# Shaping a nanobody against a ketosteroid isomerase-like protein

The surface in question belongs to a ketosteroid isomerase-like protein from Actinomycetes. It spans helices, strands and the loops between them, mixing aromatic and aliphatic side chains with polar and charged ones. The binder was a 125-residue nanobody.

Target sequence: MDAPTAIRKICDAWIAGDNSRIAELFAEDGIFVDPLHERTLTGPADILTTNQPGVDALTEVTIELHHLLGTGDLALAEGRMSAKIVANGALMDFEFAMVAETRDGLISRLTEYFDTAPLH

Starting nanobody: QVQLQESGGGLVQAGGSLRLSCAASGRDFDGYNFGWFRQAPGKEREFVAAISPSGGRTKYVDSVKGRFTISRDNSKNTVYLEMNSLKPEDTAVYYCGAMLWWGGRVRDEDYVLYWGQGTQVTVSS

Predicted complex (target, then binder):
């Protein structure tokens, strides 16, 4: 699995609402860097426990990739994500970017950036 | 689940100050963004301020910028709103909310997963 493929599989797992599919893409020492939440998760077990509330909060997830660039062990994507919040039915809609690094066919580092500018 | 309880509201004269607290119980306080919202009589609930998990990022509605300060103490599972130079138009029930995300293209209150019960702030002239 190269880095561009890893990004597509991450998106597919978010669309499916399946955090186990997210976690299994990571190496045991792979890091999931989340600057918005000011946290870094390490390895599949950490992702399974710590990322689950974010996955559970959303349904009807769609992702449109505008650009996917890179080859081999490094890729960058930007796109748009829409979802419905399970608790109140509100629609979330934001632009995002991802940077993925792979090693030995697994994710060694994934960073997710979200546009947090308010639109009221 | 996260349970939230606001306190520190009350009656204050215009130009005065109040400090609101939002005590959280439950799991993963450190992982949530928090916001303060307010609802005046006959109006919709509106965004006031938000703070990231570490406290390193904050956001304010323009009408309170420079007068209100949001902060958090993760060792006490508590979020604060320091309100200075209060005006009669600040009169409302103030709510805290726990969010996994904030910002983007939707209203900030739509990101709130858990709400507190509210505390009344009344600013007299």
């Amino acid at each position: 699995m190269d880095a561009p493929t890893a990004i597509r599989k991450i998106c597919d797992a978010w669309i499916a609402g399946d955090n186990s599919r997210i976690a299994e893409l990571f190496a045991e020492d792979g890091i999931f860097v989340d600057p918005l939440h000011e946290r870094t998760l390490t390895g599949p077990a950490d992702i399974l426990t710590t990322n689950q509330p974010g996955v559970d909060a959303l349904t009807e997830v769609t992702i449109e990739l505008h650009h996917l660039l890179g080859t081999g062990d490094l890729a960058l994507a930007e796109g748009r994500m829409s979802a419905k919040i399970v608790a109140n039915g509100a629609l979330m809609d934001f632009e995002f970017a991802m940077v993925a690094e792979t090693r030995d066919g697994l994710i060694s580092r994934l960073t997710e950036y979200f546009d947090t500018a308010p639109l009221h | 689940q996260v349970q939230l309880q606001e306190s520190g509201g009350g009656l204050v004269q215009a130009g005065g100050s109040l400090r609101l607290s939002c005590a959280a119980s439950g799991r993963d306080f450190d992982g949530y963004n928090f916001g303060w919202f307010r609802q005046a009589p006959g109006k919709e609930r509106e965004f006031v301020a938000a703070i990231s998990p570490s406290g390193g990022r904050t956001k304010y509605v323009d009408s309170v910028k420079g007068r209100f300060t949001i902060s958090r103490d993760n060792s006490k599972n508590t979020v604060y709103l320091e309100m200075n130079s209060l005006k009669p138009e600040d009169t409302a029930v103030y709510y805290c909310g726990a969010m996994l995300w904030w910002g983007g293209r939707v209203r900030d209150e739509d990101y709130v997963l858990y709400w507190g019960q509210g505390t009344q702030v009344t600013v007299s002239s």

All structures and binding outcomes here were computed rather than measured. In each round, a script made changes to the best design so far, called the baseline. Residues are numbered sequentially along each chain, not by an antibody scheme.

## Round 1: G103E

G103E was flagged for a possible loss of predicted affinity. It replaced a flexible glycine in CDR3, the third binding loop, with an acidic residue. Neither version could be placed reliably on the target, so contacts could not explain the result. The starting design remained the baseline.

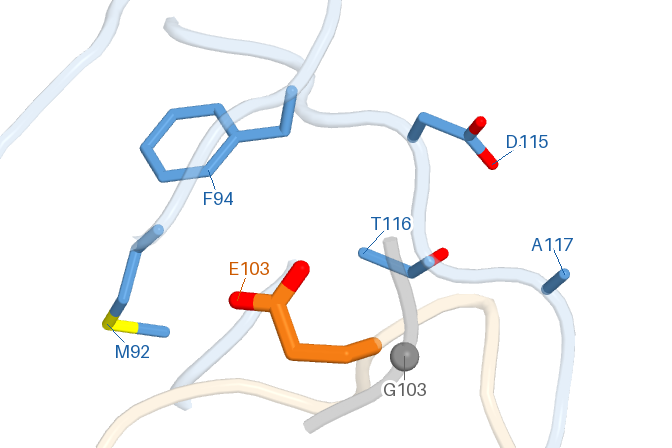
G103E with target Met92, Phe94 and Asp115, showing the old residue in gray, the new one in orange and the target's residues in blue. Throughout, dashed lines are the polar contacts of just the one model drawn; the text counts only contacts that most of the models share.

## Round 2: W101R/W102F

Checked in silico, W101R/W102F looked like a downgrade. Two CDR3 tryptophans became a charged arginine and a smaller aromatic residue. The binding geometry was uncertain before and after, leaving no structural explanation, and both changes were dropped.

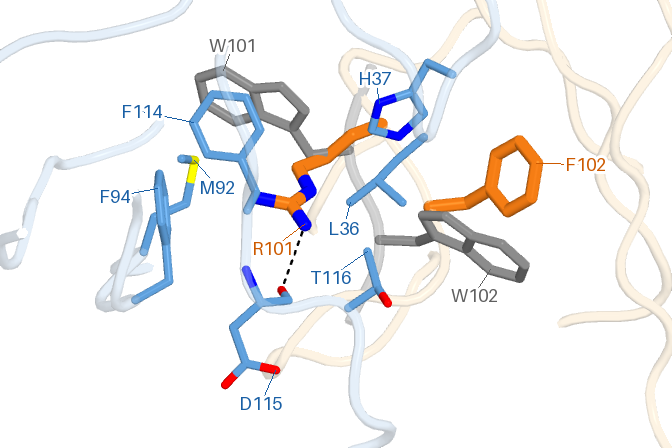
W101R/W102F with target Leu36, His37, Met92, Phe94 and Phe114.

## Round 3: S52L/P53L

The S52L/P53L variant showed improved predicted binding and became the baseline. The nanobody now had a credible position on the target, with both new CDR2 leucines against target His37 and Leu53 also against target Arg39. Leucine can cover a histidine ring or an arginine's hydrocarbon stem, so the pair may have supplied a foothold.

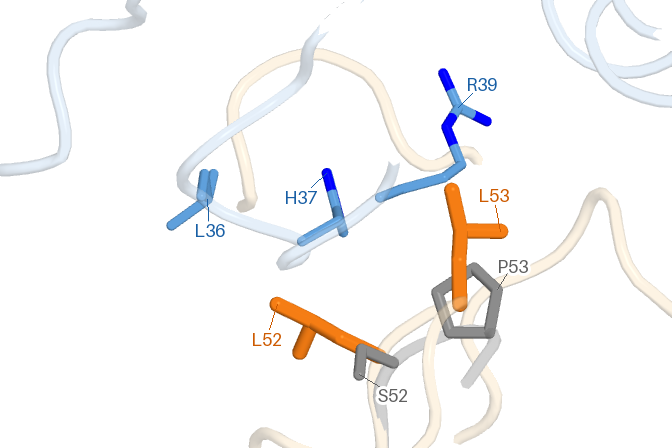
S52L/P53L with target Leu36, His37 and Arg39, the earlier binder superimposed on the new pose.

## Round 4: G104M

The prediction for G104M pointed to a possible affinity loss, and the change was discarded. Gly104 in CDR3 had only grazed target Leu119, and methionine did no more, while binder Leu53 lost its contact with target His37. The longer side chain apparently added bulk without useful packing.

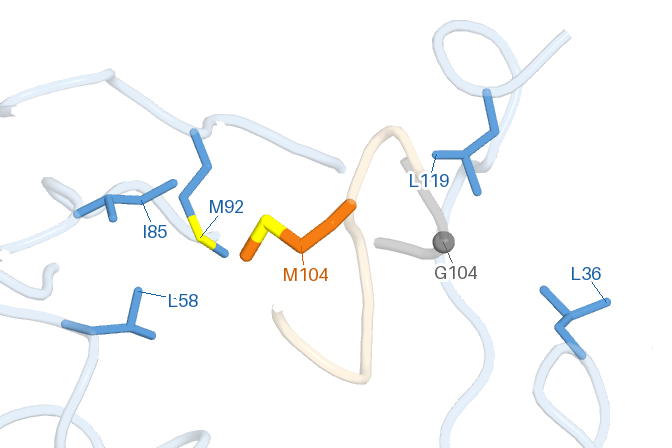
G104M with target Leu36, Met92 and Leu119.

## Round 5: Y32R

In silico, Y32R looked like a major downgrade and was rejected. Tyr32 in CDR1 had rested on target Pro53, and with arginine there the complex could no longer be modelled reliably. Aromatic rings pair well with proline, and a flexible, charged side chain was probably a poor substitute.

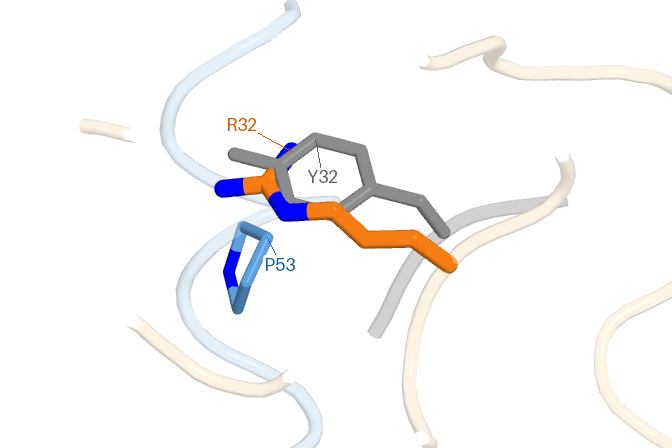
Y32R with target Pro53.

## Round 6: L100G/L113Y

The L100G/L113Y variant showed reduced predicted binding and was set aside. In CDR3, Leu100 had leaned on target Ile85 and Leu113 on target Ala57. Afterward, the nanobody's placement became uncertain. Removing one hydrophobic side chain, enlarging the other, or both could have been responsible.

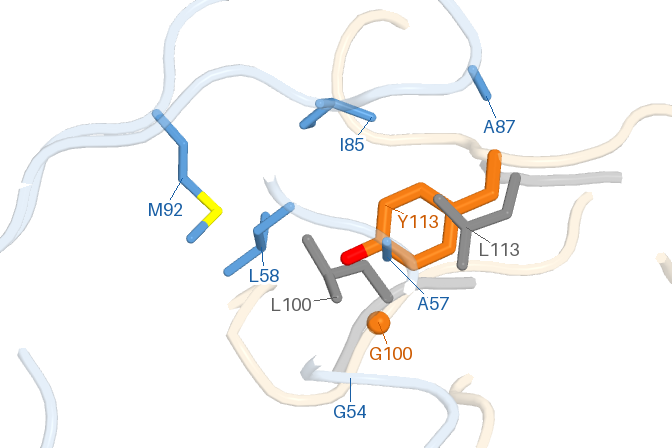
L100G/L113Y with target Ala57, Leu58, Ile85 and Met92.

## Round 7: G31S

G31S was flagged for a possible gain in predicted affinity and joined the baseline. Gly31 in CDR1 had only brushed target Thr50 and Pro53. Serine hydrogen-bonded to the Thr50 backbone and packed against Pro53. A small polar side chain seemed to suit this helix well enough to outweigh a lost hydrogen bond between the binder's Trp101 backbone and target His37.

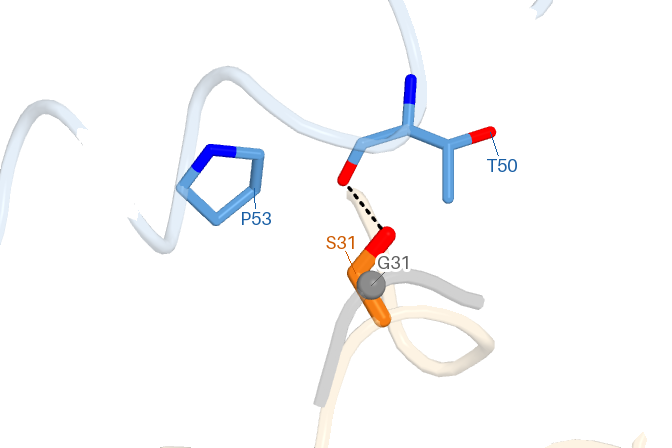
G31S with target Thr50 and Pro53.

## Round 8: D28Y/W101R

Checked computationally, D28Y/W101R looked like an upgrade, and both changes were kept. In CDR1, Asp28 had contacted only target Pro53, whereas the broader tyrosine also covered Thr49 and Gln52.

In CDR3, Trp101 had simply packed against target His37. Arginine kept that contact and bonded to His37 through its own backbone. It also formed hydrogen bonds to the target's Thr50 backbone and Asn51, and a salt bridge with Glu112, although it sat near the like-charged Arg39. Elsewhere, binder Ser54 gained packing and a hydrogen bond at target His37, binder Leu100 reached target Gly54, and binder Tyr111 left target Ile85.

Either change could have driven the gain. W101R had fared differently in round 2, but with another partner and on another baseline.

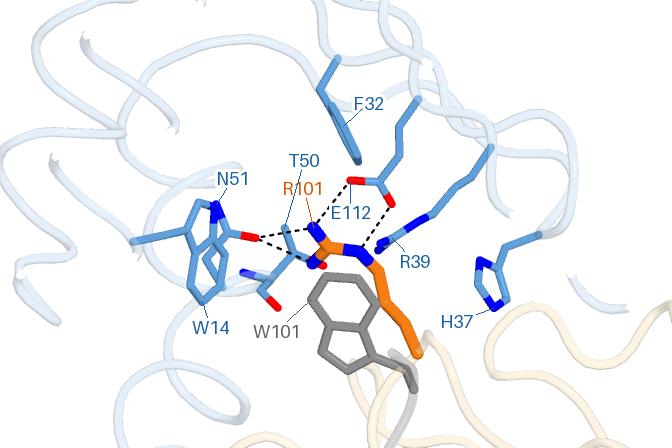
W101R with target His37, Arg39, Thr50, Asn51 and Glu112.

## Round 9: Y32L/S54N/L100E

The Y32L/S54N/L100E variant showed weaker modelled binding and was dropped. Binder Leu100 had nestled among target Pro53, Gly54, Leu58 and Met92, but glutamate only skimmed Thr50 and Gly54. A charge probably suited that nonpolar patch poorly. Binder Leu32 still met Pro53, while Asn54 lost serine's hydrogen bond to the target's His37 backbone. Binder Arg101 also lost contacts, so no single cause could be assigned.

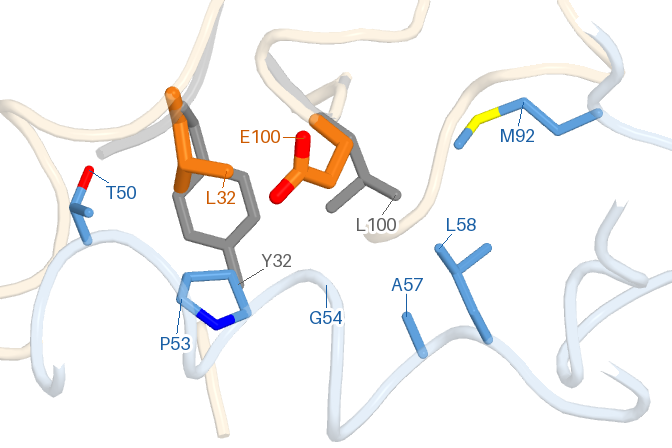
Y32L/L100E with target Pro53, Gly54, Leu58 and Met92.

## Round 10: S31T/Y32F/Y111F

S31T/Y32F/Y111F raised a flag for a large predicted affinity loss, leaving the baseline unchanged. Binder residue 31 shifted from target Pro53 to Thr50, while Phe32 stayed on Pro53. In CDR3, Phe111 kept target Met92 and added Ile85, but lost tyrosine's hydrogen bond to the Asp93 backbone. CDR2 also traded some contacts with target His37 for Glu38. The missing hydroxyls or threonine's extra methyl may have mattered, conservative as each change seemed.

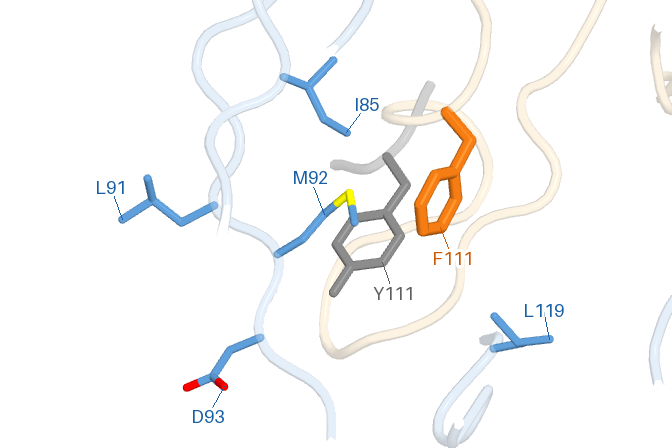
Y111F with target Ile85, Met92 and Asp93.

## Round 11: G56S/G104T/D110N

In silico, G56S/G104T/D110N came out as an upgrade and became the baseline. All three binder positions had made little or no steady contact. Now Ser56 in CDR2 hydrogen-bonded to target Glu38, and the backbone of Asn110 in CDR3 bonded to target Asn88. Binder Thr104 packed against target Phe114 and Leu119 and bonded to the Asp115 backbone, though binder Ser54 lost its bond to target His37.

Threonine's short, partly polar side chain may have fitted where methionine had not, but the credit belonged to the trio.

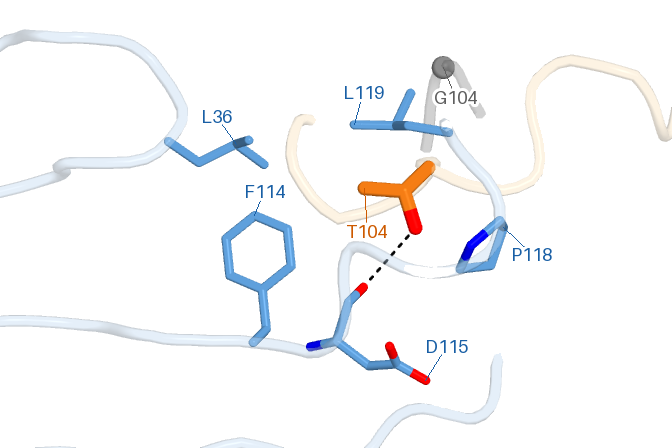
G104T with target Phe114, Asp115 and Leu119.

## Round 12: L52R/R101K

The L52R/R101K variant showed sharply reduced predicted binding and was rejected. Binder Arg52 kept leucine's contacts with target His37 and Leu119 but lost Leu36. Binder Lys101 still reached target His37 and Thr50, yet lost the Asn51 hydrogen bond and Glu112 salt bridge while remaining near Arg39. Lysine's single amino group probably could not span the partners of arginine's broad guanidinium group, although L52R may have contributed too.

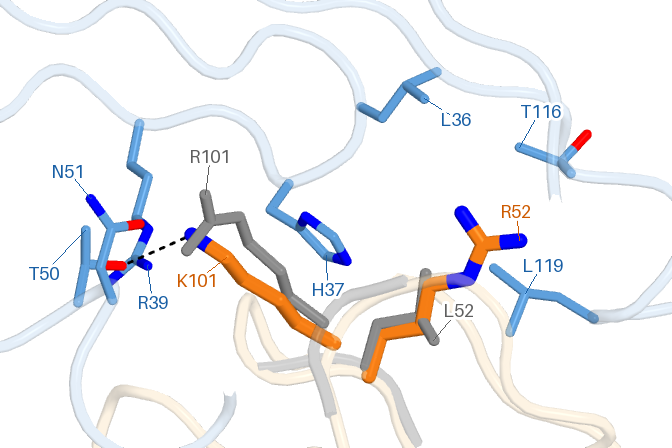
L52R/R101K with target Leu36, His37, Arg39, Thr50 and Asn51.

## Round 13: W102F

W102F was flagged as possibly neutral for predicted affinity, so tryptophan stayed. Both rings sat against target Trp14, Met92, Phe94 and Phe114. Phenylalanine gave up a hydrogen bond to target Glu112 and picked up Leu58, with a few contacts shifting elsewhere. Aromatic filling of this hydrophobic site seemed to matter more than the bond.

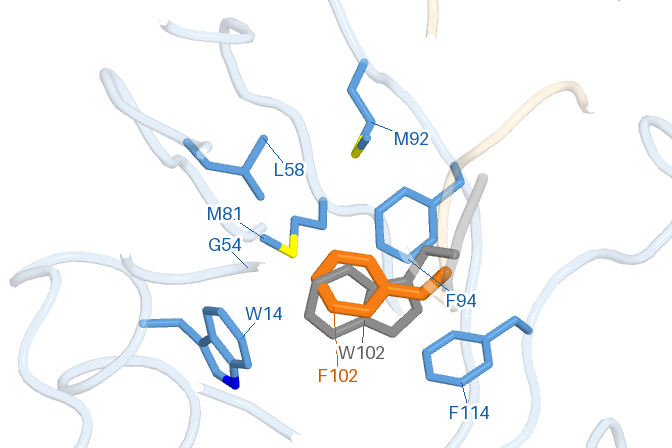
W102F with target Trp14, Leu58, Met92, Phe94 and Phe114.

## Round 14: N33I/N110V/L113D

Checked in silico, N33I/N110V/L113D looked like a steep downgrade and was discarded. Residue 33 in CDR1 remained marginal at target His37, and binder Val110 preserved the backbone bond to target Asn88. Binder Leu113, however, had packed against target Ala57 and Ile85, whereas aspartate scarcely reached Ala87. Losing that hydrophobic contact was a plausible cause, though CDR2 also lost packing against target Leu36 and His37.

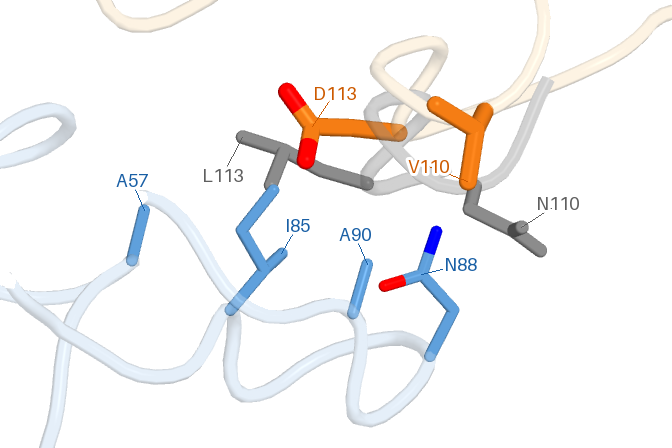
N110V/L113D with target Ala57, Ile85 and Asn88.

## Round 15: Y32W/S54K

The Y32W/S54K variant showed much weaker predicted binding and was not kept. Binder Trp32 still lay on target Pro53. Binder Lys54 exchanged serine's contact with target His37 for Glu38 and Arg39, and binder Trp102 lost target Met92 while gaining Gly54. The larger side chains may have nudged the loops out of place, but the contacts did not clearly explain so large a drop.

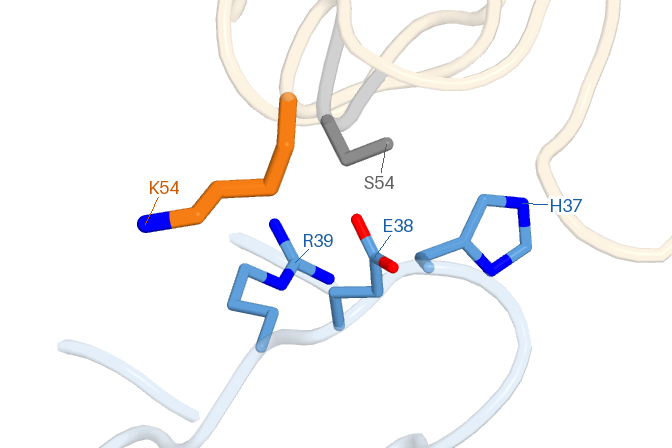
S54K with target His37, Glu38 and Arg39.

## The best design

The round 11 design was the best overall, carrying D28Y/G31S/S52L/P53L/G56S/W101R/G104T/D110N. Its predicted binding was far better than that of the starting nanobody, and its interface was modelled with confidence.

Final sequence: QVQLQESGGGLVQAGGSLRLSCAASGRYFDSYNFGWFRQAPGKEREFVAAILLSGSRTKYVDSVKGRFTISRDNSKNTVYLEMNSLKPEDTAVYYCGAMLRWGTRVRDENYVLYWGQGTQVTVSS

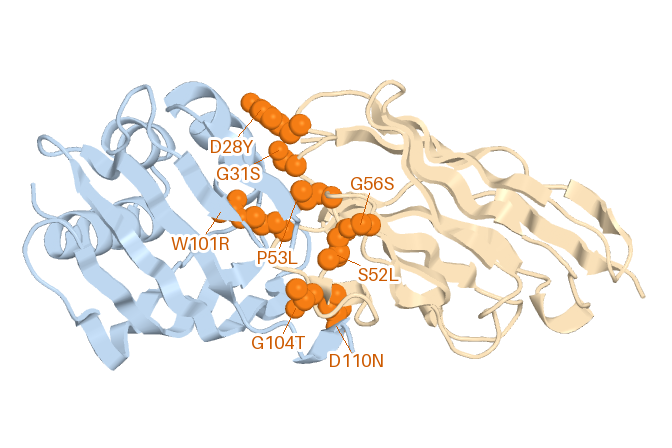
The final complex, with the target in pale blue, the binder in pale orange and the side chains that differ from the start as orange spheres.

## What this target wants from a binder

In CDR3, the predictions favor leucine at 100 against the target patch around Leu58 and Met92, and arginine at 101 to link target Thr50, Asn51 and Glu112. Position 102 accepts tryptophan or phenylalanine against target Trp14, Phe94 and Phe114. Binder Thr104, Asn110, Tyr111 and Leu113 extend the interface through packing and backbone hydrogen bonds.

In CDR1, they favor tyrosines at 28 and 32 and a small serine at 31, all gathered around target Pro53. In CDR2, they favor leucines at 52 and 53 over target His37, with serines at 54 and 56 beside target His37 and Glu38.

The predictions disfavor arginine at binder position 32 and methionine at 104, and glutamate at 103 fared poorly in the starting design. Acids at 100 or 113, arginine at 52, lysine at 101, larger residues at 54 and phenylalanine at 111 also look best avoided, although each was tested only alongside other changes.